# Nanobody substitutions against a cupin domain-containing protein

The target is a cupin domain-containing protein from the Bacteroidota/Chlorobiota group.

Target sequence: MKNNSKIIRAHNYTWEGVGRKQYKTDGTAFRDIERFSLLGEGEGELELNCQTRYFEVQPGGYSSLEYHRHPHTVVIIRGSGSMVLGDEVHELNMHDVVYVSPETLHQFHADRGEPLGFLCVVDRYRDKPTVPDPDQAESMLRGTPAEKKARL

Starting nanobody and first reference, numbered sequentially along the chain: QVQLVETGGGLVQPGGSLRLSCTASGFKLRFFAMHWVRQAPGKGLEWLSGIAMHSETIFYADSVKGRFTISRDNAKNTLYLQMNSLQPDDTAVYFCAKSNSFYSIRGIKYWGQGTQVTVSS

Computed backbone of the complex, before any changes:
């Protein structure tokens, strides 16, 4: 039996041997967010039923406004920010733990003057996110606390 | 404006079945999570079932699991509750509800006027 145990060494919010992926998609409502795929995509990791990623949102940036059937487990490990969660807005601080339940609209914002960095654990096999079109987004958000925060 | 109208209630014998309908106007049903709740005489609201924006994601309260089936027809803008094996304790006013979030009834902002279901010999 082969032991595939490993340590991925962190150095100031980068990880040895892990590539940084920047999102640059026209027409997408996200800005200045990067991803590190830490665990769950490697050949020696097939026994994992989940994937662990690190996302970092630079000041003024945000993730996509989306919902999907798979949940998120999120741990804030860098800085502060806020998020849309459902139709609410919540401040996020270091070490906060967020559960994003199935079919809950969400978006992370680095809107408090510093980067927002978080670990995100998701199912290995999962559905693609749905980004609401403008008509759905308006219908969901008008008159709610999240109306002014959400970016489509 | 936003309206939800429940129909299909009535008097039924124990062990019987009813199908409730909830017709939405003023919004597109497919944009929201939808729920059924009920209120028995002298009691608070009881959540029964929810169906997410992705219609295959469905939850039931333990009290109705296996007996009730939620569904919707987005083209007709109508939500359904098929109720089987009805018992006297199912007697209540039944409401459909619109929610921006599937995770709890706490985010429910719009209710129908309700339809009475009475289960009695």
């Amino acid at each position: 039996m082969k032991n595939n145990s490993k340590i991925i060494r962190a150095h100031n919010y980068t990880w040895e041997g892990v590539g940084r992926k920047q999102y640059k998609t026209d027409g997408t409502a996200f800005r200045d967010i990067e991803r590190f795929s830490l665990l769950g995509e490697g050949e020696g990791e097939l026994e994992l039923n989940c994937q662990t990623r690190y996302f970092e949102v630079q000041p003024g940036g945000y993730s996509s406004l989306e919902y999907h059937r798979h949940p998120h487990t999120v741990v804030i490990i860098r800085g502060s920010g806020s998020m849309v969660l459902g139709d609410e807005v919540h401040e996020l601080n270091m070490h906060d733990v967020v559960y994003v339940s199935p079919e809950t609209l969400h978006q992370f914002h680095a809107d408090r003057g510093e980067p927002l960095g978080f670990l995100c654990v998701v199912d290995r096999y999962r559905d693609k996110p749905t980004v609401p079109d403008p008509d759905q987004a308006e219908s969901m958000l008008r008159g709610t606390p999240a109306e002014k925060k959400a970016r489509l | 404006q936003v309206q939800l109208v429940e129909t299909g209630g009535g008097l039924v014998q124990p062990g019987g079945s009813l199908r409730l309908s909830c017709t939405a106007s003023g919004f597109k049903l497919r944009f929201f999570a939808m729920h059924w709740v009920r209120q028995a005489p002298g009691k608070g609201l009881e959540w029964l079932s929810g169906i997410a924006m992705h219609s295959e994601t469905i939850f039931y309260a333990d009290s109705v699991k296996g007996r009730f089936t939620i569904s919707r027809d987005n083209a007709k803008n109508t939500l359904y509750l098929q109720m089987n094996s009805l018992q006297p304790d199912d007697t209540a006013v039944y409401f459909c509800a619109k929610s921006n979030s599937f995770y709890s009834i706490r985010g429910i902002k719009y209710w129908g006027q309700g339809t009475q279901v009475t289960v009695s010999s």

All structures and binding effects here are computed predictions that only experiments could confirm.

## Round 1

Binder F102, in CDR3, only grazes target P102 and E103. What does the substitution F102L do?

Predicted binding is greatly reduced, and the starting design remains the reference. The model cannot place the variant reliably, and the ring's faint contacts do not explain so large a loss.

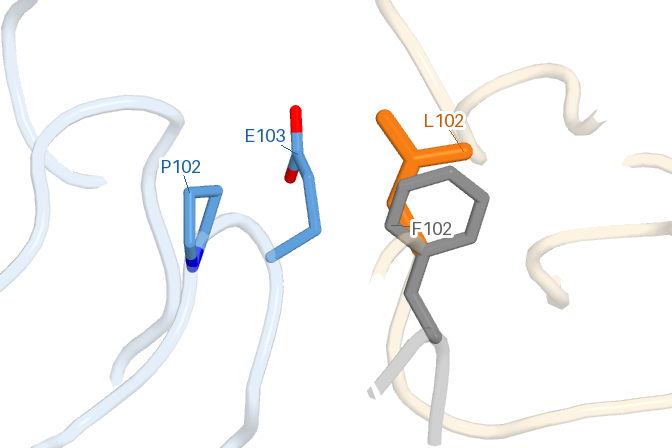
F102L beside target P102 and E103, with the old side chain gray, the new one orange and target residues blue. Dashes in these pictures mark polar contacts in a single prediction; the discussion ignores those that don't recur across predictions.

## Round 2

In CDR2, binder H54 lies against target Y67, R69 and E103 and hydrogen-bonds to E103 and T130. How does H54S fare?

It comes out behind in the prediction and is dropped. No dependable binding arrangement emerges. Serine can form hydrogen bonds, but it is probably too short to span these partners as the histidine ring does.

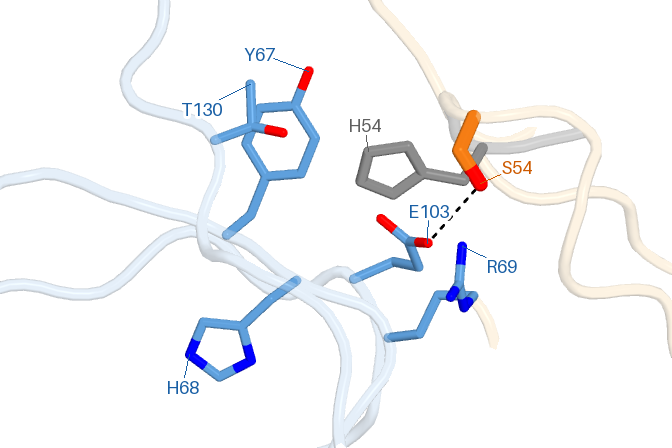
H54S among target Y67, H68, R69, E103 and T130.

## Round 3

Binder T57 rests on target E103, while binder N100 hydrogen-bonds to target D87 and the backbone of M140. What follows from combining T57V and N100F?

The pair is far less likely to bind, by the model, and neither is kept. The complex has no trustworthy geometry. Both substitutions remove polar groups near acidic target residues, and phenylalanine adds bulk, so either could be responsible.

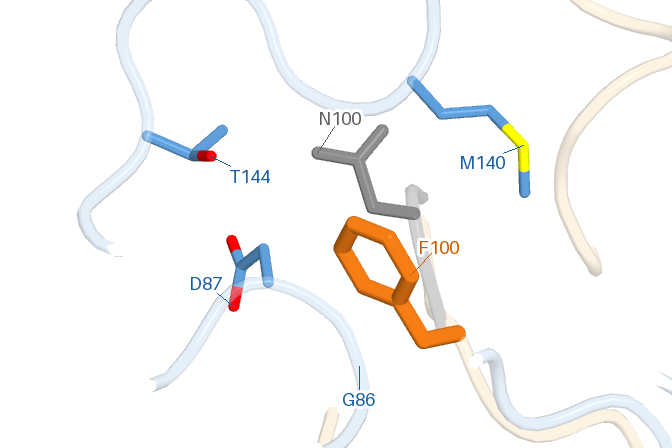
N100F with target G86, D87, M140 and T144.

## Round 4

What if N100L alone replaces the CDR3 amide that bonds to target D87 and M140?

Predicted binding is essentially unchanged, and the reference keeps N100. The leucine lies against target G86, D87 and M140 without the hydrogen bonds. Packing by a similarly sized side chain may make up for their loss.

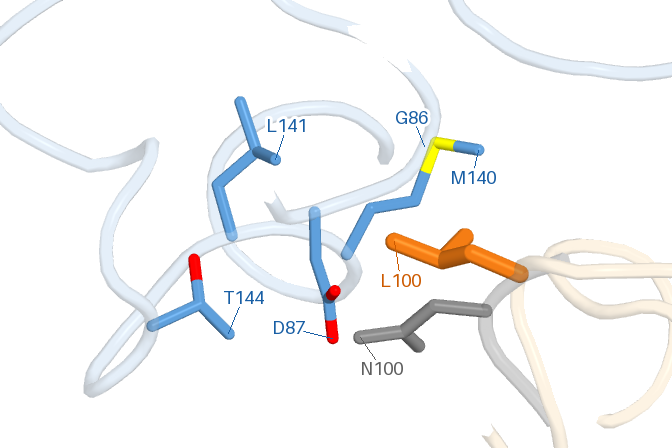
N100L with target G86, D87, M140, L141 and T144.

## Round 5

The methyl group of binder A52, in CDR2, sits against target E103. What happens when A52G removes it?

The modelled interaction gets much stronger, and this variant becomes the reference. G52 hardly reaches E103, but binder M53 gains a backbone hydrogen bond to that residue. Binder F59 now meets target P102 and binder N100 meets target G86, while the salt bridge from binder K28 to target D135 disappears. Glycine's small size or flexibility plausibly lets CDR2 settle more closely around E103.

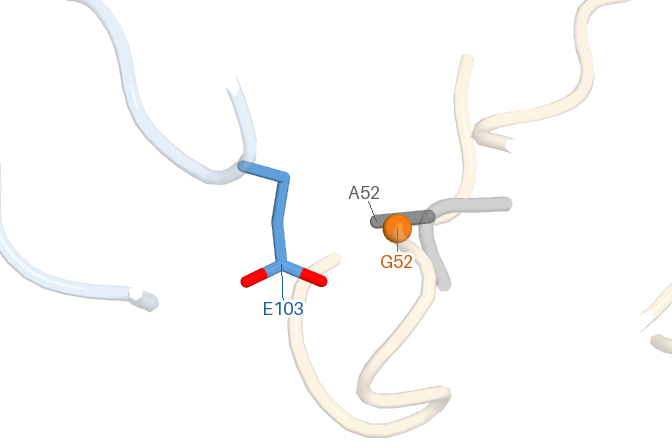
A52G next to target E103.

## Round 6

The ring of binder F59, in CDR2, now leans on target P102. How does the complex respond to F59K?

The substitution is predicted to destabilize it severely, so F59 stays. The variant's placement is uncertain. Aromatic rings pair well with proline, and a flexible, charged lysine probably cannot supply the same flat surface.

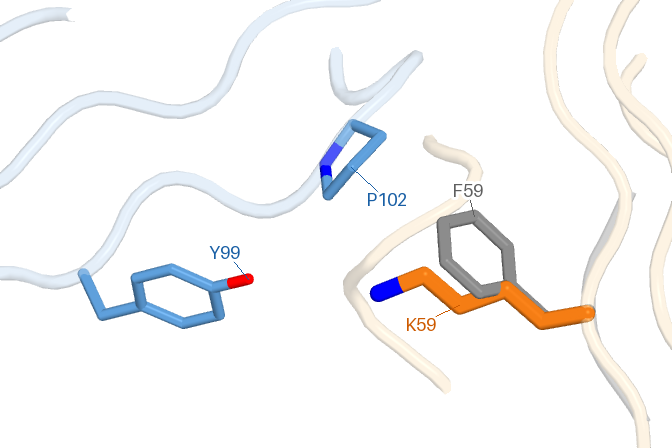
F59K laid onto the earlier design's pose, with target Y99 and P102.

## Round 7

Binder E56, in CDR2, lies along target R69 and forms a salt bridge with it. What is the effect of E56T?

The prediction is about level, and the reference is retained. Threonine makes only glancing contact with R69 and has no charge to pair with it. The bridge therefore seems to add little, perhaps because water competes for both partners.

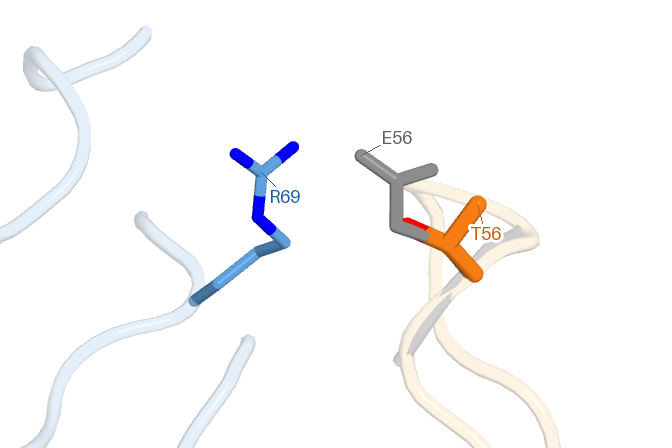
E56T beside target R69.

## Round 8

Binder F32, in CDR1, covers target S139 and M140, whereas binder K109, in CDR3, has no consistent partner in the reference. Where do F32S and K109L leave the design?

It falls far behind in the prediction, and both are discarded. The model settles on no clear complex. Losing the ring against methionine is a plausible cause, although the effect of K109L cannot be separated out.

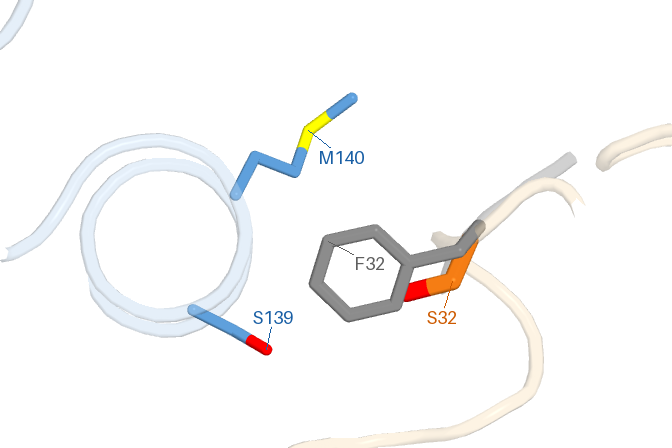
F32S facing target S139 and M140.

## Round 9

In CDR1, binder F31 contacts the helical target residues D135, Q136 and S139, with a backbone hydrogen bond to Q136. Binder F102 now rests on target P102. What do F31Y and F102L do together?

Predicted binding is improved, and both enter the reference. Y31 keeps the same contacts. L102 packs against target E103 and forms a backbone-to-backbone hydrogen bond with it, while binder S101 gains a hydrogen bond to target T104.

F102L alone was strongly unfavorable in round 1, so its effect appears to depend on context, here G52, Y31 or both. The new CDR3 bonds may explain the gain, but neither substitution can take sole credit.

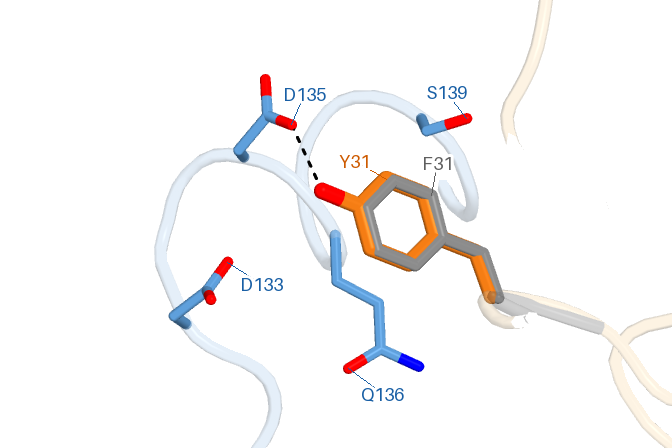
F31Y with target D133, D135, Q136 and S139.

## Round 10

Binder S104, in CDR3, makes no lasting contact with the target. Does S104N alter the picture?

The modelled interaction stays about as strong, and serine is retained. Asparagine finds no regular partner either, as might be expected for a polar exchange away from the contact surface.

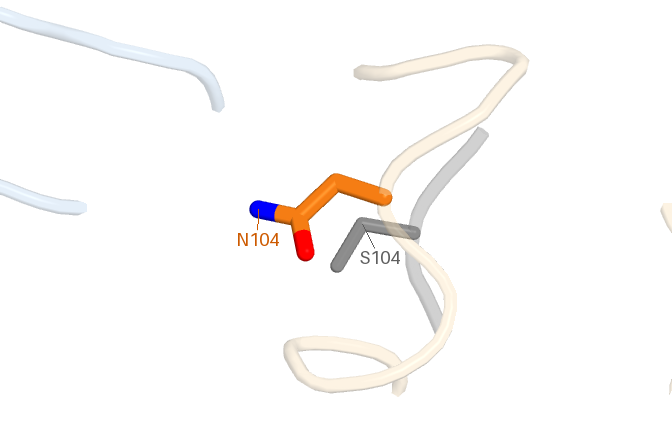
S104N, with no target residue near enough to be drawn.

## Round 11

Binder M53 lies against target Y67 and E103, its backbone hydrogen-bonded to E103. Binder S101 touches and hydrogen-bonds to target T104. What comes of M53D with S101K?

By the model, the variant is much less likely to bind, and it is set aside. Its contacts cannot be read with confidence. Aspartate could repel target E103, and lysine could be too long for the serine's place, but this round cannot distinguish the two.

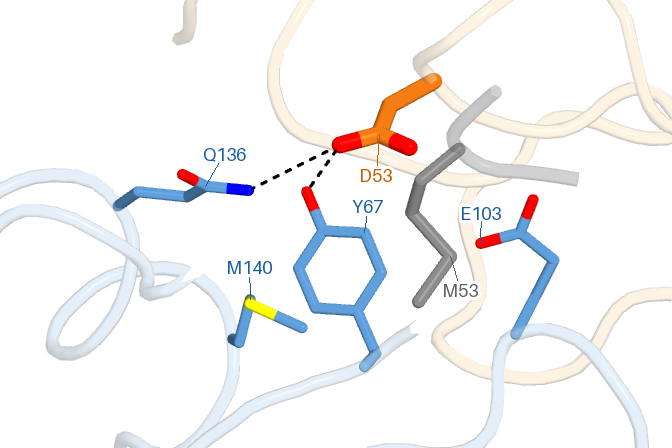
M53D among target Y67, E103, Q136 and M140.

## Round 12

Binder Y103, in CDR3, presses against target S101 and P102. How does Y103G, which removes the whole side chain, compare?

It comes out ahead in the prediction and is carried forward. Glycine merely brushes target S101, so no new contact accounts for the gain. The loop may benefit from less crowding or greater backbone freedom.

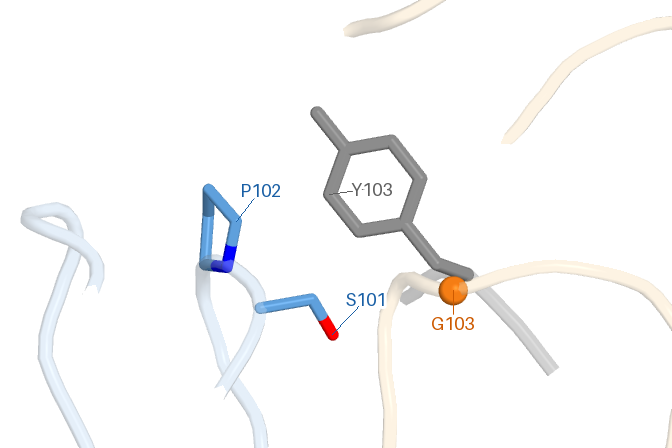
Y103G beside target S101 and P102.

## Round 13

Binder F32 still contacts target S139 and M140, and binder E56 still pairs with target R69. What results from F32T plus E56W?

The modelled interaction gets much weaker, so the reference stands. T32 keeps M140 but loses S139, and W56 scarcely meets R69. Binder K98 gains hydrogen bonds to the target backbone at S139 and M140, and binder N100 trades its bond to target G86 for one to D87.

Since losing the salt bridge was tolerated in round 7, suspicion falls on the missing F32 ring, though tryptophan's bulk may also cost something.

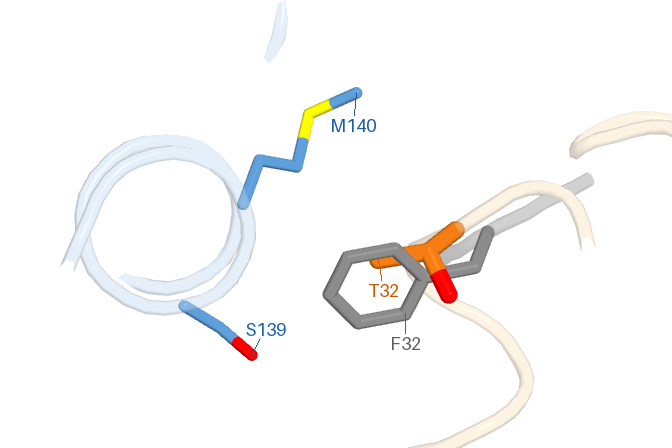
F32T facing target S139 and M140.

## Round 14

Binder Y31 lies across target D135, Q136 and S139, and binder G52 is just within reach of target E103. How do Y31T and G52A fare?

Together they are predicted to destabilize the complex greatly, and neither is adopted. No reliable pose is found. Restoring alanine reverses the favorable substitution of round 5 and probably contributes, while threonine may cover the target helix less well than a ring.

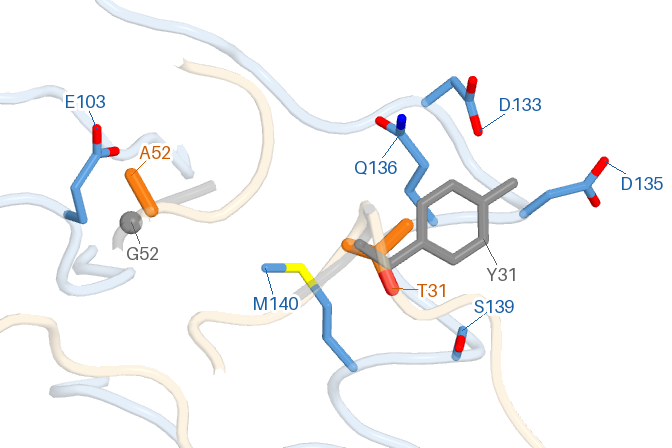
Y31T and G52A with target E103, D133, D135, Q136, S139 and M140.

## Round 15

Binder N100 now nestles against target G86 and M140, hydrogen-bonding to their backbones, and its own backbone pairs with that of target L105. What does N100Y bring?

Predicted binding is reduced, and N100 stays. Tyrosine keeps the bonds to L105 and M140 and adds packing against D87, but no longer bonds to G86. Binder S101 loses its hydrogen bond to target T104, and the backbone of binder L102 switches from target E103 to P102. The large ring seems to displace the adjoining stretch of CDR3, whereas the smaller leucine was tolerated in an earlier reference.

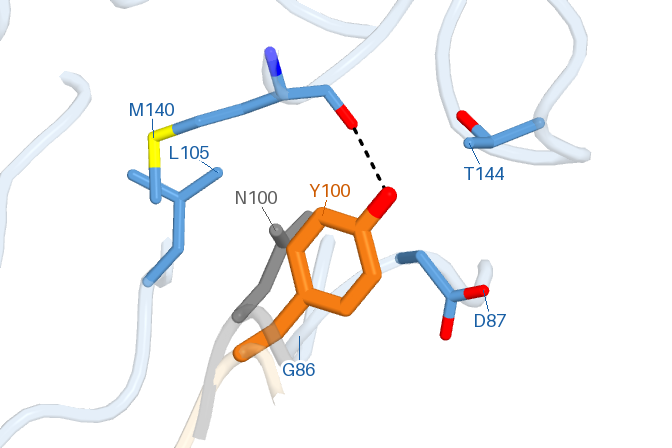
N100Y with target G86, D87, L105, M140 and T144.

## Round 16

Binder M53 sits against target Y67 and E103. What happens with M53F, which keeps the position hydrophobic?

The variant is less likely to bind, by the model, and is not kept. Phenylalanine preserves those contacts and reaches target M140, and binder K109 gains a salt bridge to target D87. However, binder H54 loses its hydrogen bond to target T130. A rigid ring may nudge this neighbor out of place, outweighing the added contacts.

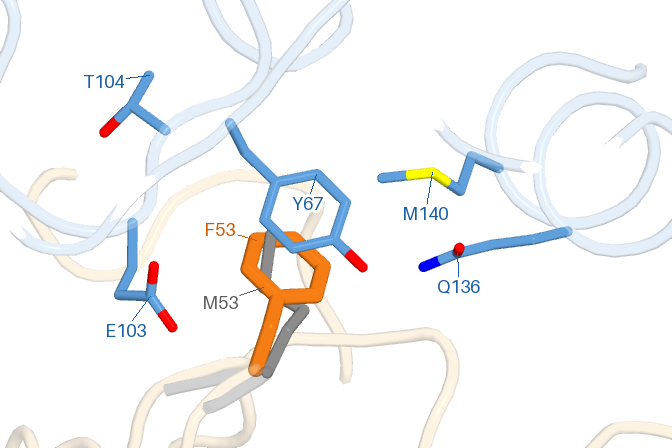
M53F among target Y67, E103, T104, Q136 and M140.

## Round 17

Binder E56 forms its salt bridge with target R69, and binder G103 skims target S101. What is the effect of E56D with G103K?

The pair comes out behind in the prediction, leaving the reference in place. D56 retains both packing and salt bridge, while K103 lies against target S101. Renewed bulk at binder position 103 is the likelier cause, in line with round 12, but the shorter acid is not ruled out.

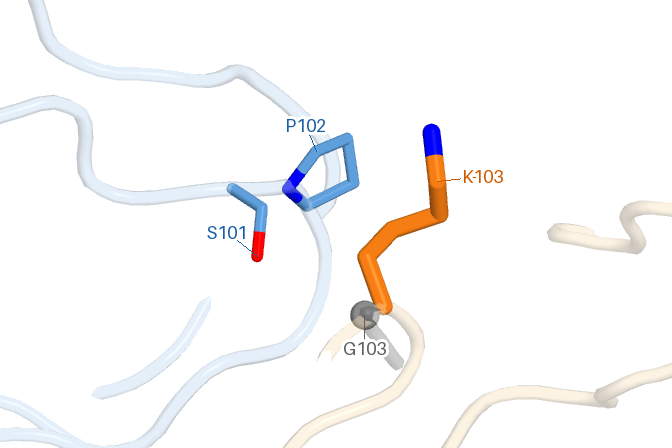
G103K beside target S101 and P102.

## What this target wants from a binder

The best design carries F31Y, A52G, F102L and Y103G. It comes out far ahead of the start in the prediction, with a confidently modelled interface.

Final sequence: QVQLVETGGGLVQPGGSLRLSCTASGFKLRYFAMHWVRQAPGKGLEWLSGIGMHSETIFYADSVKGRFTISRDNAKNTLYLQMNSLQPDDTAVYFCAKSNSLGSIRGIKYWGQGTQVTVSS

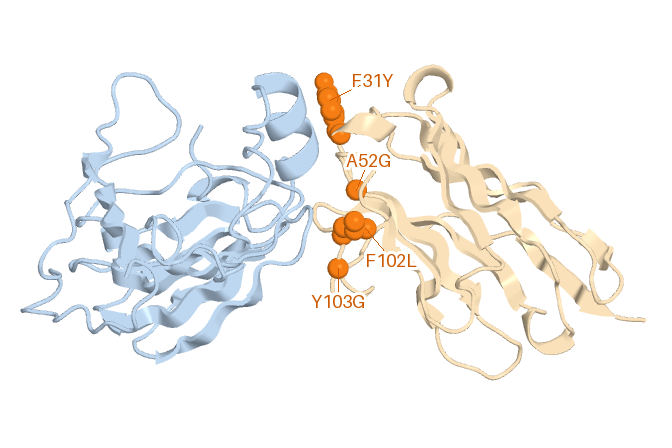
The whole final complex, with the target pale blue, the binder pale orange and side chains that differ from the start as orange spheres.

The predictions favor a CDR2 fitted closely around target E103. On the binder, that means glycine at 52, flexible methionine at 53 and histidine at 54, with T57 also touching E103 and F59 against target P102. Binder E56 pairs with target R69, but its charge appears dispensable.

In CDR1, the favored designs place aromatic rings at 31 and 32 against target D135, Q136, S139 and M140, although smaller residues there were tried only alongside other substitutions.

In CDR3, the model favors a medium-sized residue at 100 and glycine at 103. Between them, binder S101 hydrogen-bonds to target T104, and binder L102 pairs with the backbone of target E103. That leucine is supported only in the company of G52 and Y31.

The predictions argue against enlarging binder positions 52 or 103, putting aromatic rings at 53 or 100, shrinking H54 to serine, or replacing F59 with lysine. Room for the loops to settle appears to matter more than extra side-chain contact.